Sequence changes in a minibinder designed against an acyl carrier protein

The target was the acyl carrier protein of Methylobacterium indicum.

Target sequence: MSKTSSPDASTSGPAGPERAYIEGGVAAAIRKVKPSLAATDFERGTRFDDLEISSLELITIVFEIEDFFDIRIVDRNLDDLHSYGHACDVVGRLLAAGSASGAGPAA

Starting binder sequence: NKKKEKLKEKLERQYKFFKTIFKIRLKRADDEDEDEDGGGGIDEEKELKIYTSIFKRMMEIIERSDDEDEDLEKLFL

Co-folded model of the target and the binder:
Amino acid sequence: MSKTSSPDASTSGPAGPERAYIEGGVAAAIRKVKPSLAATDFERGTRFDDLEISSLELITIVFEIEDFFDIRIVDRNLDDLHSYGHACDVVGRLLAAGSASGAGPAA
Amino acid sequence: NKKKEKLKEKLERQYKFFKTIFKIRLKRADDEDEDEDGGGGIDEEKELKIYTSIFKRMMEIIERSDDEDEDLEKLFL
Repeated sequence: MSKTSSPDASTSGPAGPERAYIEGGVAAAIRKVKPSLAATDFERGTRFDDLEISSLELITIVFEIEDFFDIRIVDRNLDDLHSYGHACDVVGRLLAAGSASGAGPAA
Repeated sequence: NKKKEKLKEKLERQYKFFKTIFKIRLKRADDEDEDEDGGGGIDEEKELKIYTSIFKRMMEIIERSDDEDEDLEKLFL
């Protein structure tokens, strides 16, 4: 039984312009995969189940997010991907924890 | 060889994620009163079989490809 320390529940994640960047990229990924949602505004509480996103579509969205933000989503993050807001939080955490997956130019 | 191994790893990760998401959603659906009519909506077992078939085919293509094959990256969704 692995014990994760309780991380700070404070708003230490991105704010302001970075937040808009994350929200925009996640929304774009969703709309790219499911174009019927192109005119839909997403709120933090908008659940993927309520958008009728299939398991295949959700997986595709995850990979579009990884590609857009140049991050790597791991298995434990999938438990948190219930809603648009959770997806944004995952992205924010991964960007903050490390931009290790090779930015634009290789060394 | 390195490109091939990276693509295999990426594809395996995609398949693992699909199975994980599928299990999470299946468990969630089990908590709701669902219609036992088997002929109607989305066939989840069919979706899993199709994706498993695609995964296996893509793995074979990658395994037989040269490391410098530019078309390998087009195998991903």

All structures and effects described here were obtained by computation, and none was measured experimentally.

1. Three changes were made in the binder's first helix: F to V at position 18, T to F at position 20 and R to Y at position 25. The variant was a poorer predicted binder than the starting design. Neither could be placed reliably on the target, so no contact explained the difference.

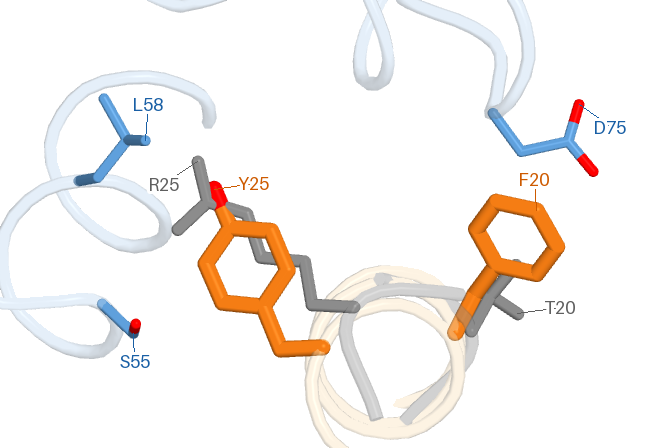
R25Y and T20F near target S55, L58 and D75, with the old binder laid onto the new pose; in the close-ups, old side chains are gray, new ones orange and target residues blue. Throughout, dashed lines are the polar contacts of just the one model drawn; the text counts only contacts that most of the models share.

2. Changing Q to M at position 14 and F to N at position 17 gave a poorer predicted binder. The pair removed an aromatic ring and moved a polar amide along the first helix, but the binding mode remained uncertain.

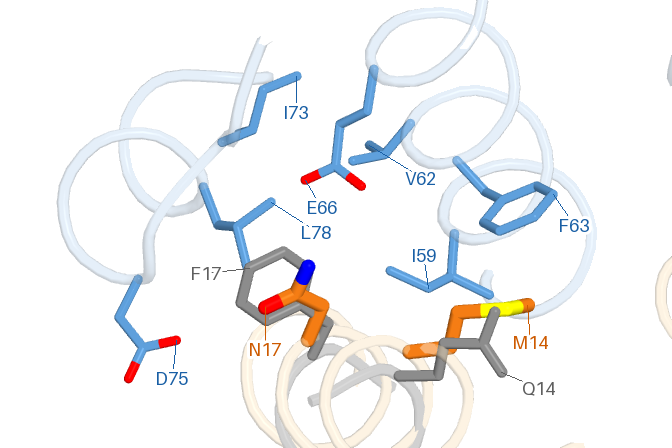
F17N and Q14M with target I59, V62, F63, E66, I73, D75 and L78.

3. With I to R at position 21, the design was a poorer predicted binder. A branched hydrocarbon became a long, positive side chain, whose partners could not be identified without a dependable pose.

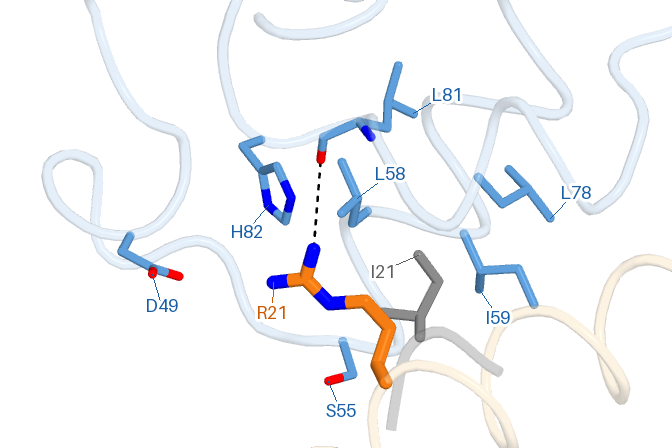
I21R with target D49, S55, L58, I59, L78, L81 and H82.

4. R to W at position 13, together with F to W at position 17, produced a poorer predicted binder. Two large rings a helical turn apart did not give the binder a defined place on the target.

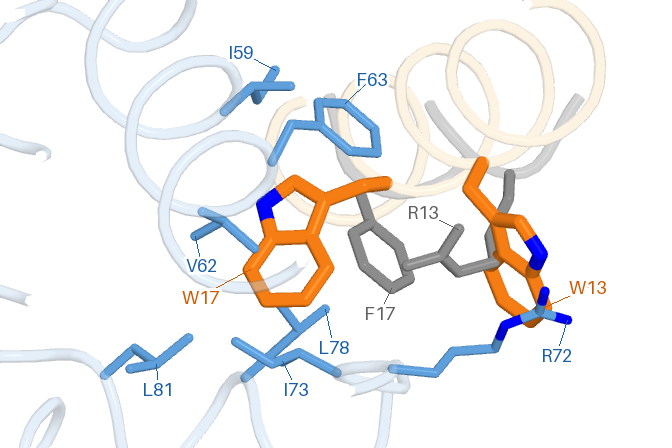
F17W and R13W with target I59, V62, F63, R72, I73, L78 and L81.

5. The change of K to R at position 8 left an essentially equivalent predicted binder. It preserved the positive charge in the first helix, and the pose stayed unresolved. The change was not retained.

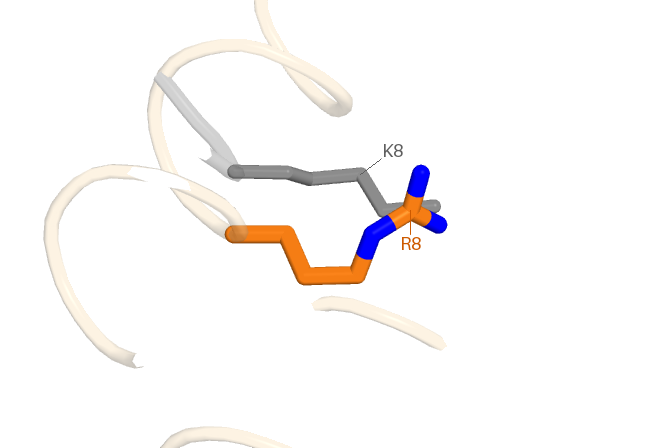
K8R, with no target residue close enough to be drawn.

6. This trial combined R to Q at position 13 with F to W at position 18, and the result was a poorer predicted binder. A charge was removed and a ring enlarged, but without a trustworthy complex the loss could not be traced to either.

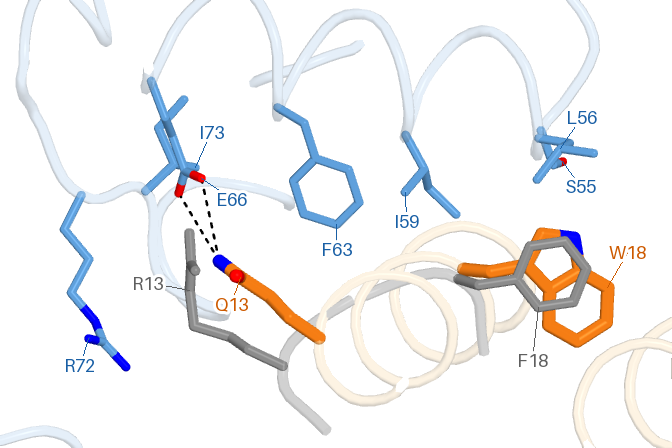
R13Q and F18W with target S55, L56, I59, F63, E66, R72 and I73.

7. F to V at position 17 and R to H at position 25 made a poorer predicted binder. Both shortened a side chain, and again no reliable contacts were available to interpret. The starting sequence remained the best design so far.

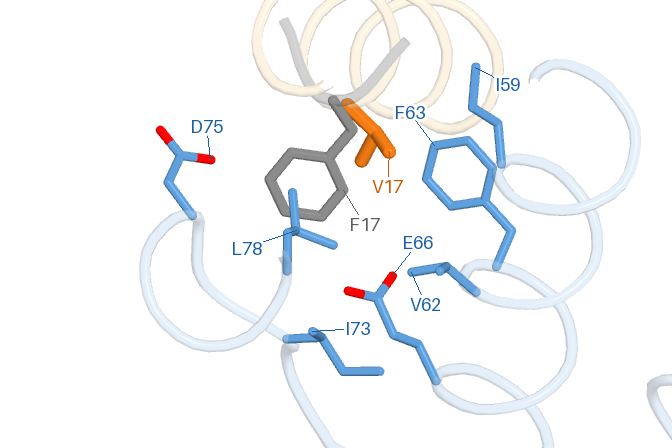
F17V with target I59, V62, F63, E66, I73, D75 and L78.

8. Changing F to I at position 22 gave a better predicted binder, which became the best design so far. The binder now adopted a well-defined pose, with I22 in its first helix resting against target S55. The smaller side chain may have let this helix settle against the target where the ring had not, although the earlier pose was too uncertain to show a clash.

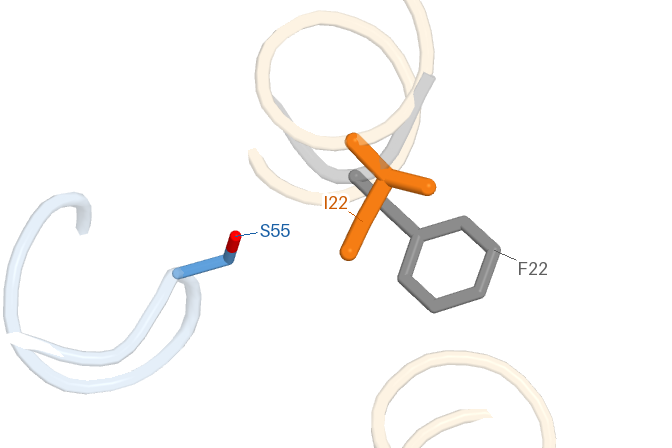
F22I with target S55.

9. With Q to K at position 14, the variant was a comparable predicted binder and was not kept. Both side chains lay against target F63. Each has a hydrocarbon stem that can cover an aromatic ring, which may explain why the added charge mattered little.

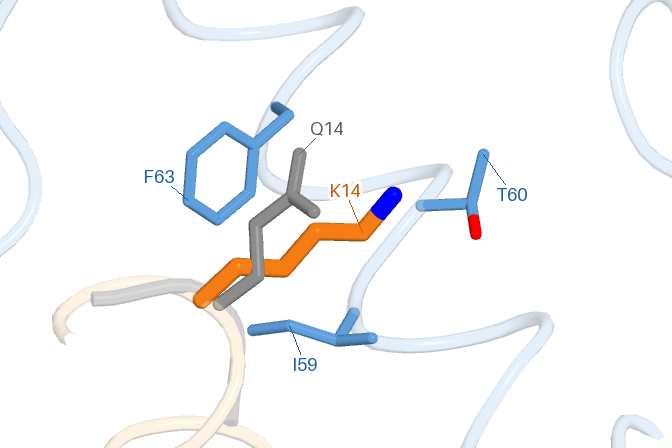
Q14K with target I59, T60 and F63.

10. K to R at position 10, Q to K at position 14 and T to R at position 20 together yielded a better predicted binder. Whereas K10 had lacked a persistent partner, R10 lay against target F63 and formed a salt bridge with D67. K14 touched target I59 as well as F63. R20 kept the threonine's contact with target L78, and also lay along D75, hydrogen bonded to its backbone and formed a salt bridge with D79. Elsewhere, binder E47 gained a hydrogen bond to target S54, and binder F17 lost contact with V62. Arginine plausibly suited these sites because its stem can cover nonpolar groups while its tip reaches nearby carboxylates. The change at position 14 had been neutral alone, but the individual contributions were not resolved, and all three were carried forward.

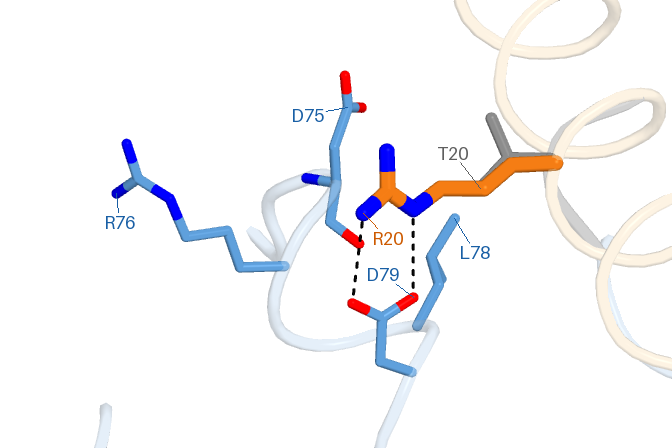
T20R with target D75, R76, L78 and D79.

11. The pairing of F to V at position 17 with E to Q at position 47 was a far poorer predicted binder than the best design so far. F17 had nestled among target I59, F63, I73, V74, D75 and L78. E47, in the binder's second helix, had touched target S55 and hydrogen bonded to S54 and to the backbone of S55 and L56. The variant no longer had a reliable pose. Valine may have been too short for the hydrophobic patch, or glutamine a weaker hydrogen bond acceptor than the carboxylate; the trial could not distinguish these explanations.

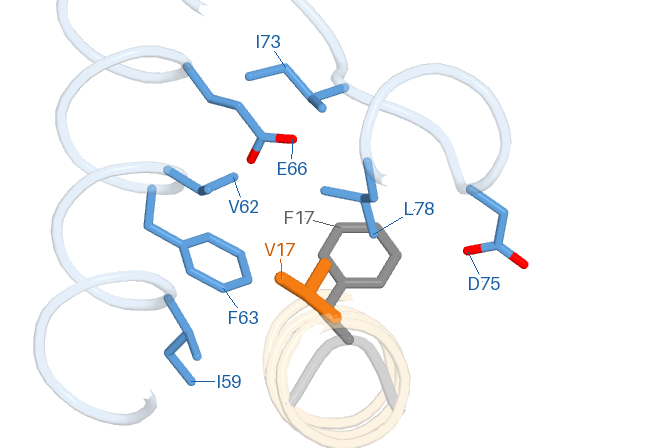
F17V with target I59, V62, F63, E66, I73, D75 and L78.

12. F to L at position 18, with R to H at position 28, gave a much poorer predicted binder. F18 had rested on target S55 and L56, whereas L18 met S55 and I59. R28, despite lying near the positive target R47, had formed a salt bridge with D49 and a hydrogen bond with H82; the shorter H28 only grazed H82. Binder F17 also lost target I73, and binder E47 lost its hydrogen bonds to S54 and the S55 backbone. Either change could have loosened the interface, and both were discarded.

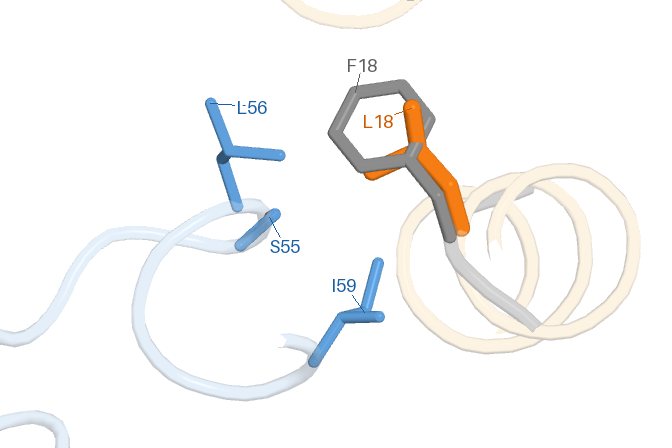
F18L with target S55, L56 and I59.

13. When I to E at position 21 was tried alone, the design was a far poorer predicted binder. I21 had sat against target S55, L58 and I59, and with glutamate the pose became uncertain. In this sequence, a charge beside those largely nonpolar residues may have been hard to accommodate.

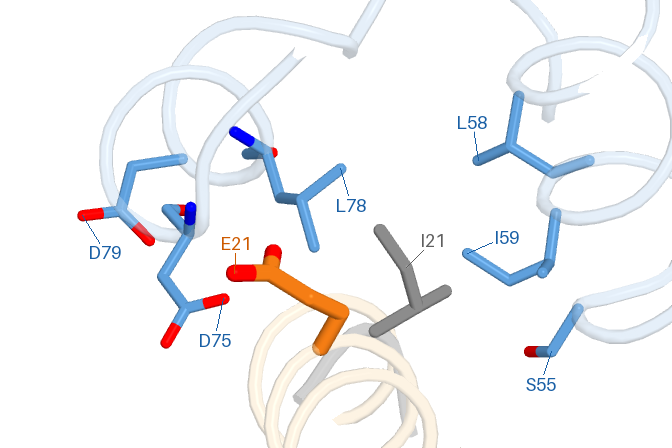
I21E with target S55, L58, I59, D75, L78 and D79, with the variant laid onto the earlier design's pose.

14. K to R at position 16 and F to L at position 17 gave a better predicted binder, and both were carried forward. R16 preserved the lysine's salt bridge with target D75. L17 retained target I59, D75 and L78 but gave up the ring's contacts with F63, I73 and V74. Meanwhile, binder F18 reached target I59 and binder I24 reached L78. Leucine may have allowed a closer fit along the helix while remaining hydrophobic, although its effect was not separated from that of R16.

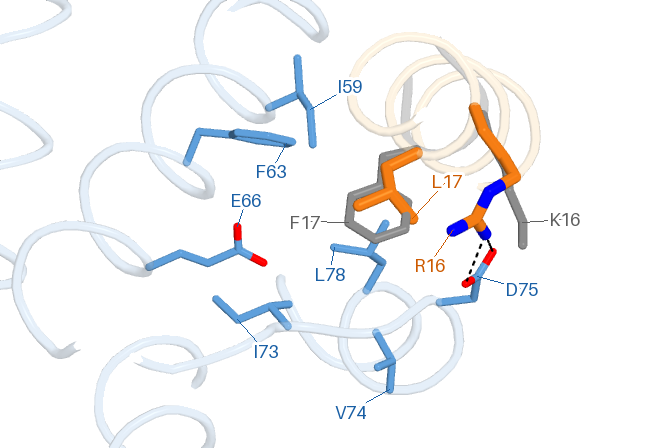
F17L and K16R with target I59, F63, E66, I73, V74, D75 and L78.

15. The single change of Y to D at position 51, in the second helix, resulted in a far poorer predicted binder. Both residues touched target L56, but a short, charged aspartate presumably covered the leucine less well than an aromatic ring. The disturbance spread: binder E47 exchanged its hydrogen bond to target S54 for one to S55, binder R13 lost target F63, and binder R28 moved away from target R47. Y51 was retained.

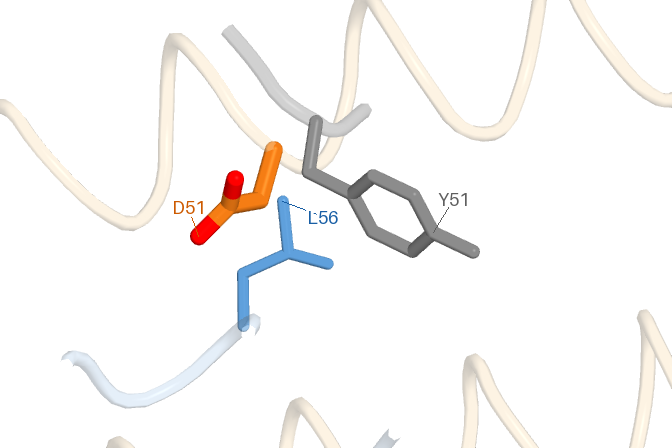
Y51D with target L56.

16. K to R at position 3, combined with I to E at position 21, produced a better predicted binder, which became the best design so far. Neither residue at position 3 held a lasting contact with the target. E21 kept the isoleucine's contacts with target S55, L58 and I59, presumably through its stem, but not that with L78. Binder R25 came to rest on target S54, while binder K14 and F18 lost I59. The contacts did not explain the gain. The same glutamate had been very unfavorable in trial 13, before R3, R16 and L17 were present, so its effect appeared to depend on the surrounding sequence.

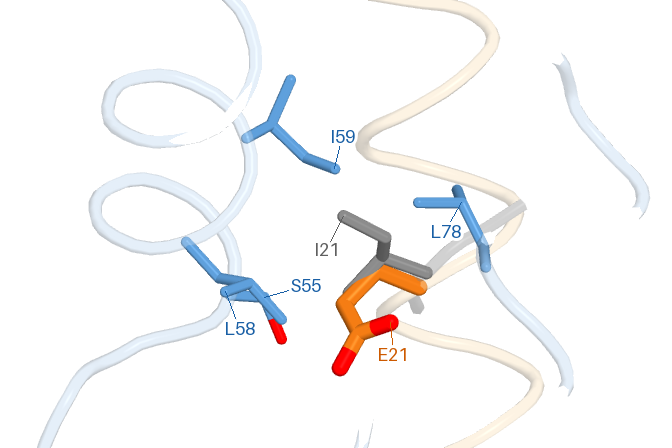
I21E with target S55, L58, I59 and L78.

17. S to A at position 65 and D to P at position 67, both in a binder loop, gave a much poorer predicted binder. Neither original residue had engaged the target consistently, yet the variant could not be placed with confidence. Proline may have restricted the backbone, or the loss of polar groups may have altered the binder's fold, but the contacts offered no explanation.

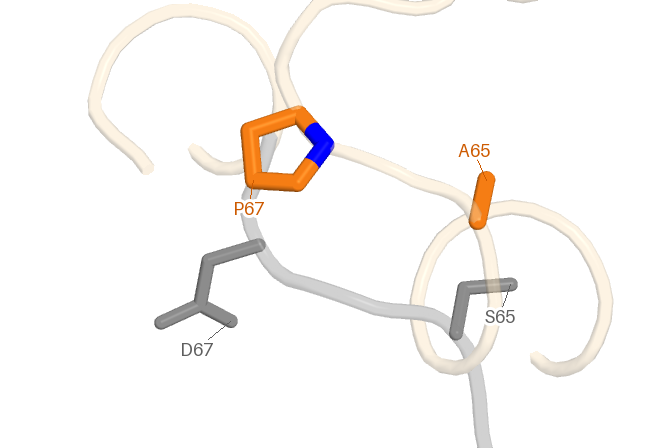
S65A and D67P, with no target residue close enough to be drawn.

The best design overall was that of trial 16, a far better predicted binder than the start, with a confidently modelled interface. It carried R3, R10, K14, R16, L17, R20, E21 and I22 as its new residues.

Final binder sequence: NKRKEKLKERLERKYRLFKREIKIRLKRADDEDEDEDGGGGIDEEKELKIYTSIFKRMMEIIERSDDEDEDLEKLFL

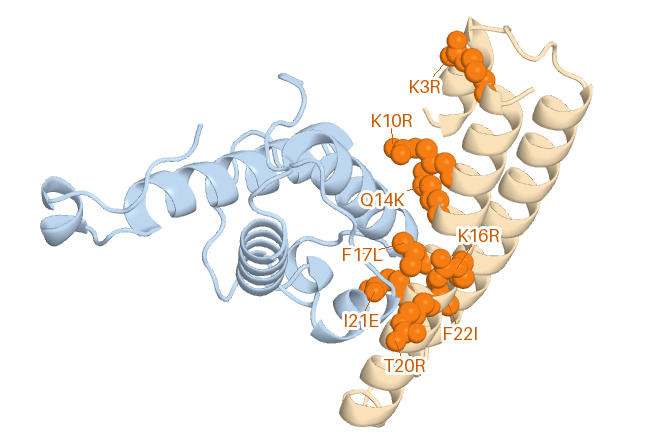
The whole final complex, with the target in pale blue, the binder in pale orange and side chains that differ from the start as orange spheres.

The predictions favored a binder whose first helix covered the target's hydrophobic surface with moderately sized side chains. Binder L17 met target I59 and L78, F18 met S55 and L56, and I24 met L78. Isoleucine was preferred to phenylalanine at position 22, against target S55, and this was the only gain isolated to a single change. Position 21, against target S55, L58 and I59, accepted isoleucine or, in the final sequence context, glutamate.

Around this center, the predictions favored long, positive side chains. Binder R10, R13, R20 and R25 paired with target D67, E66, D79 and D49, respectively. R10, R13 and K14 also lay against target F63, K14 hydrogen bonded to T60, and R28 rested on H82. On the second helix, the favored design used carboxylates as hydrogen bond acceptors, with E44 at target S55 and E47 at S54 and the backbone of S55 and L56, and an aromatic Y51 over L56.

The predictions argued against aspartate at binder position 51 and against introducing a charge at position 21 without regard to the rest of the sequence. They also disfavored V17 with Q47, L18 with H28, and A65 with P67, although these were judged only as pairs. The last pair suggested that even loop residues without a steady target partner should be changed with care.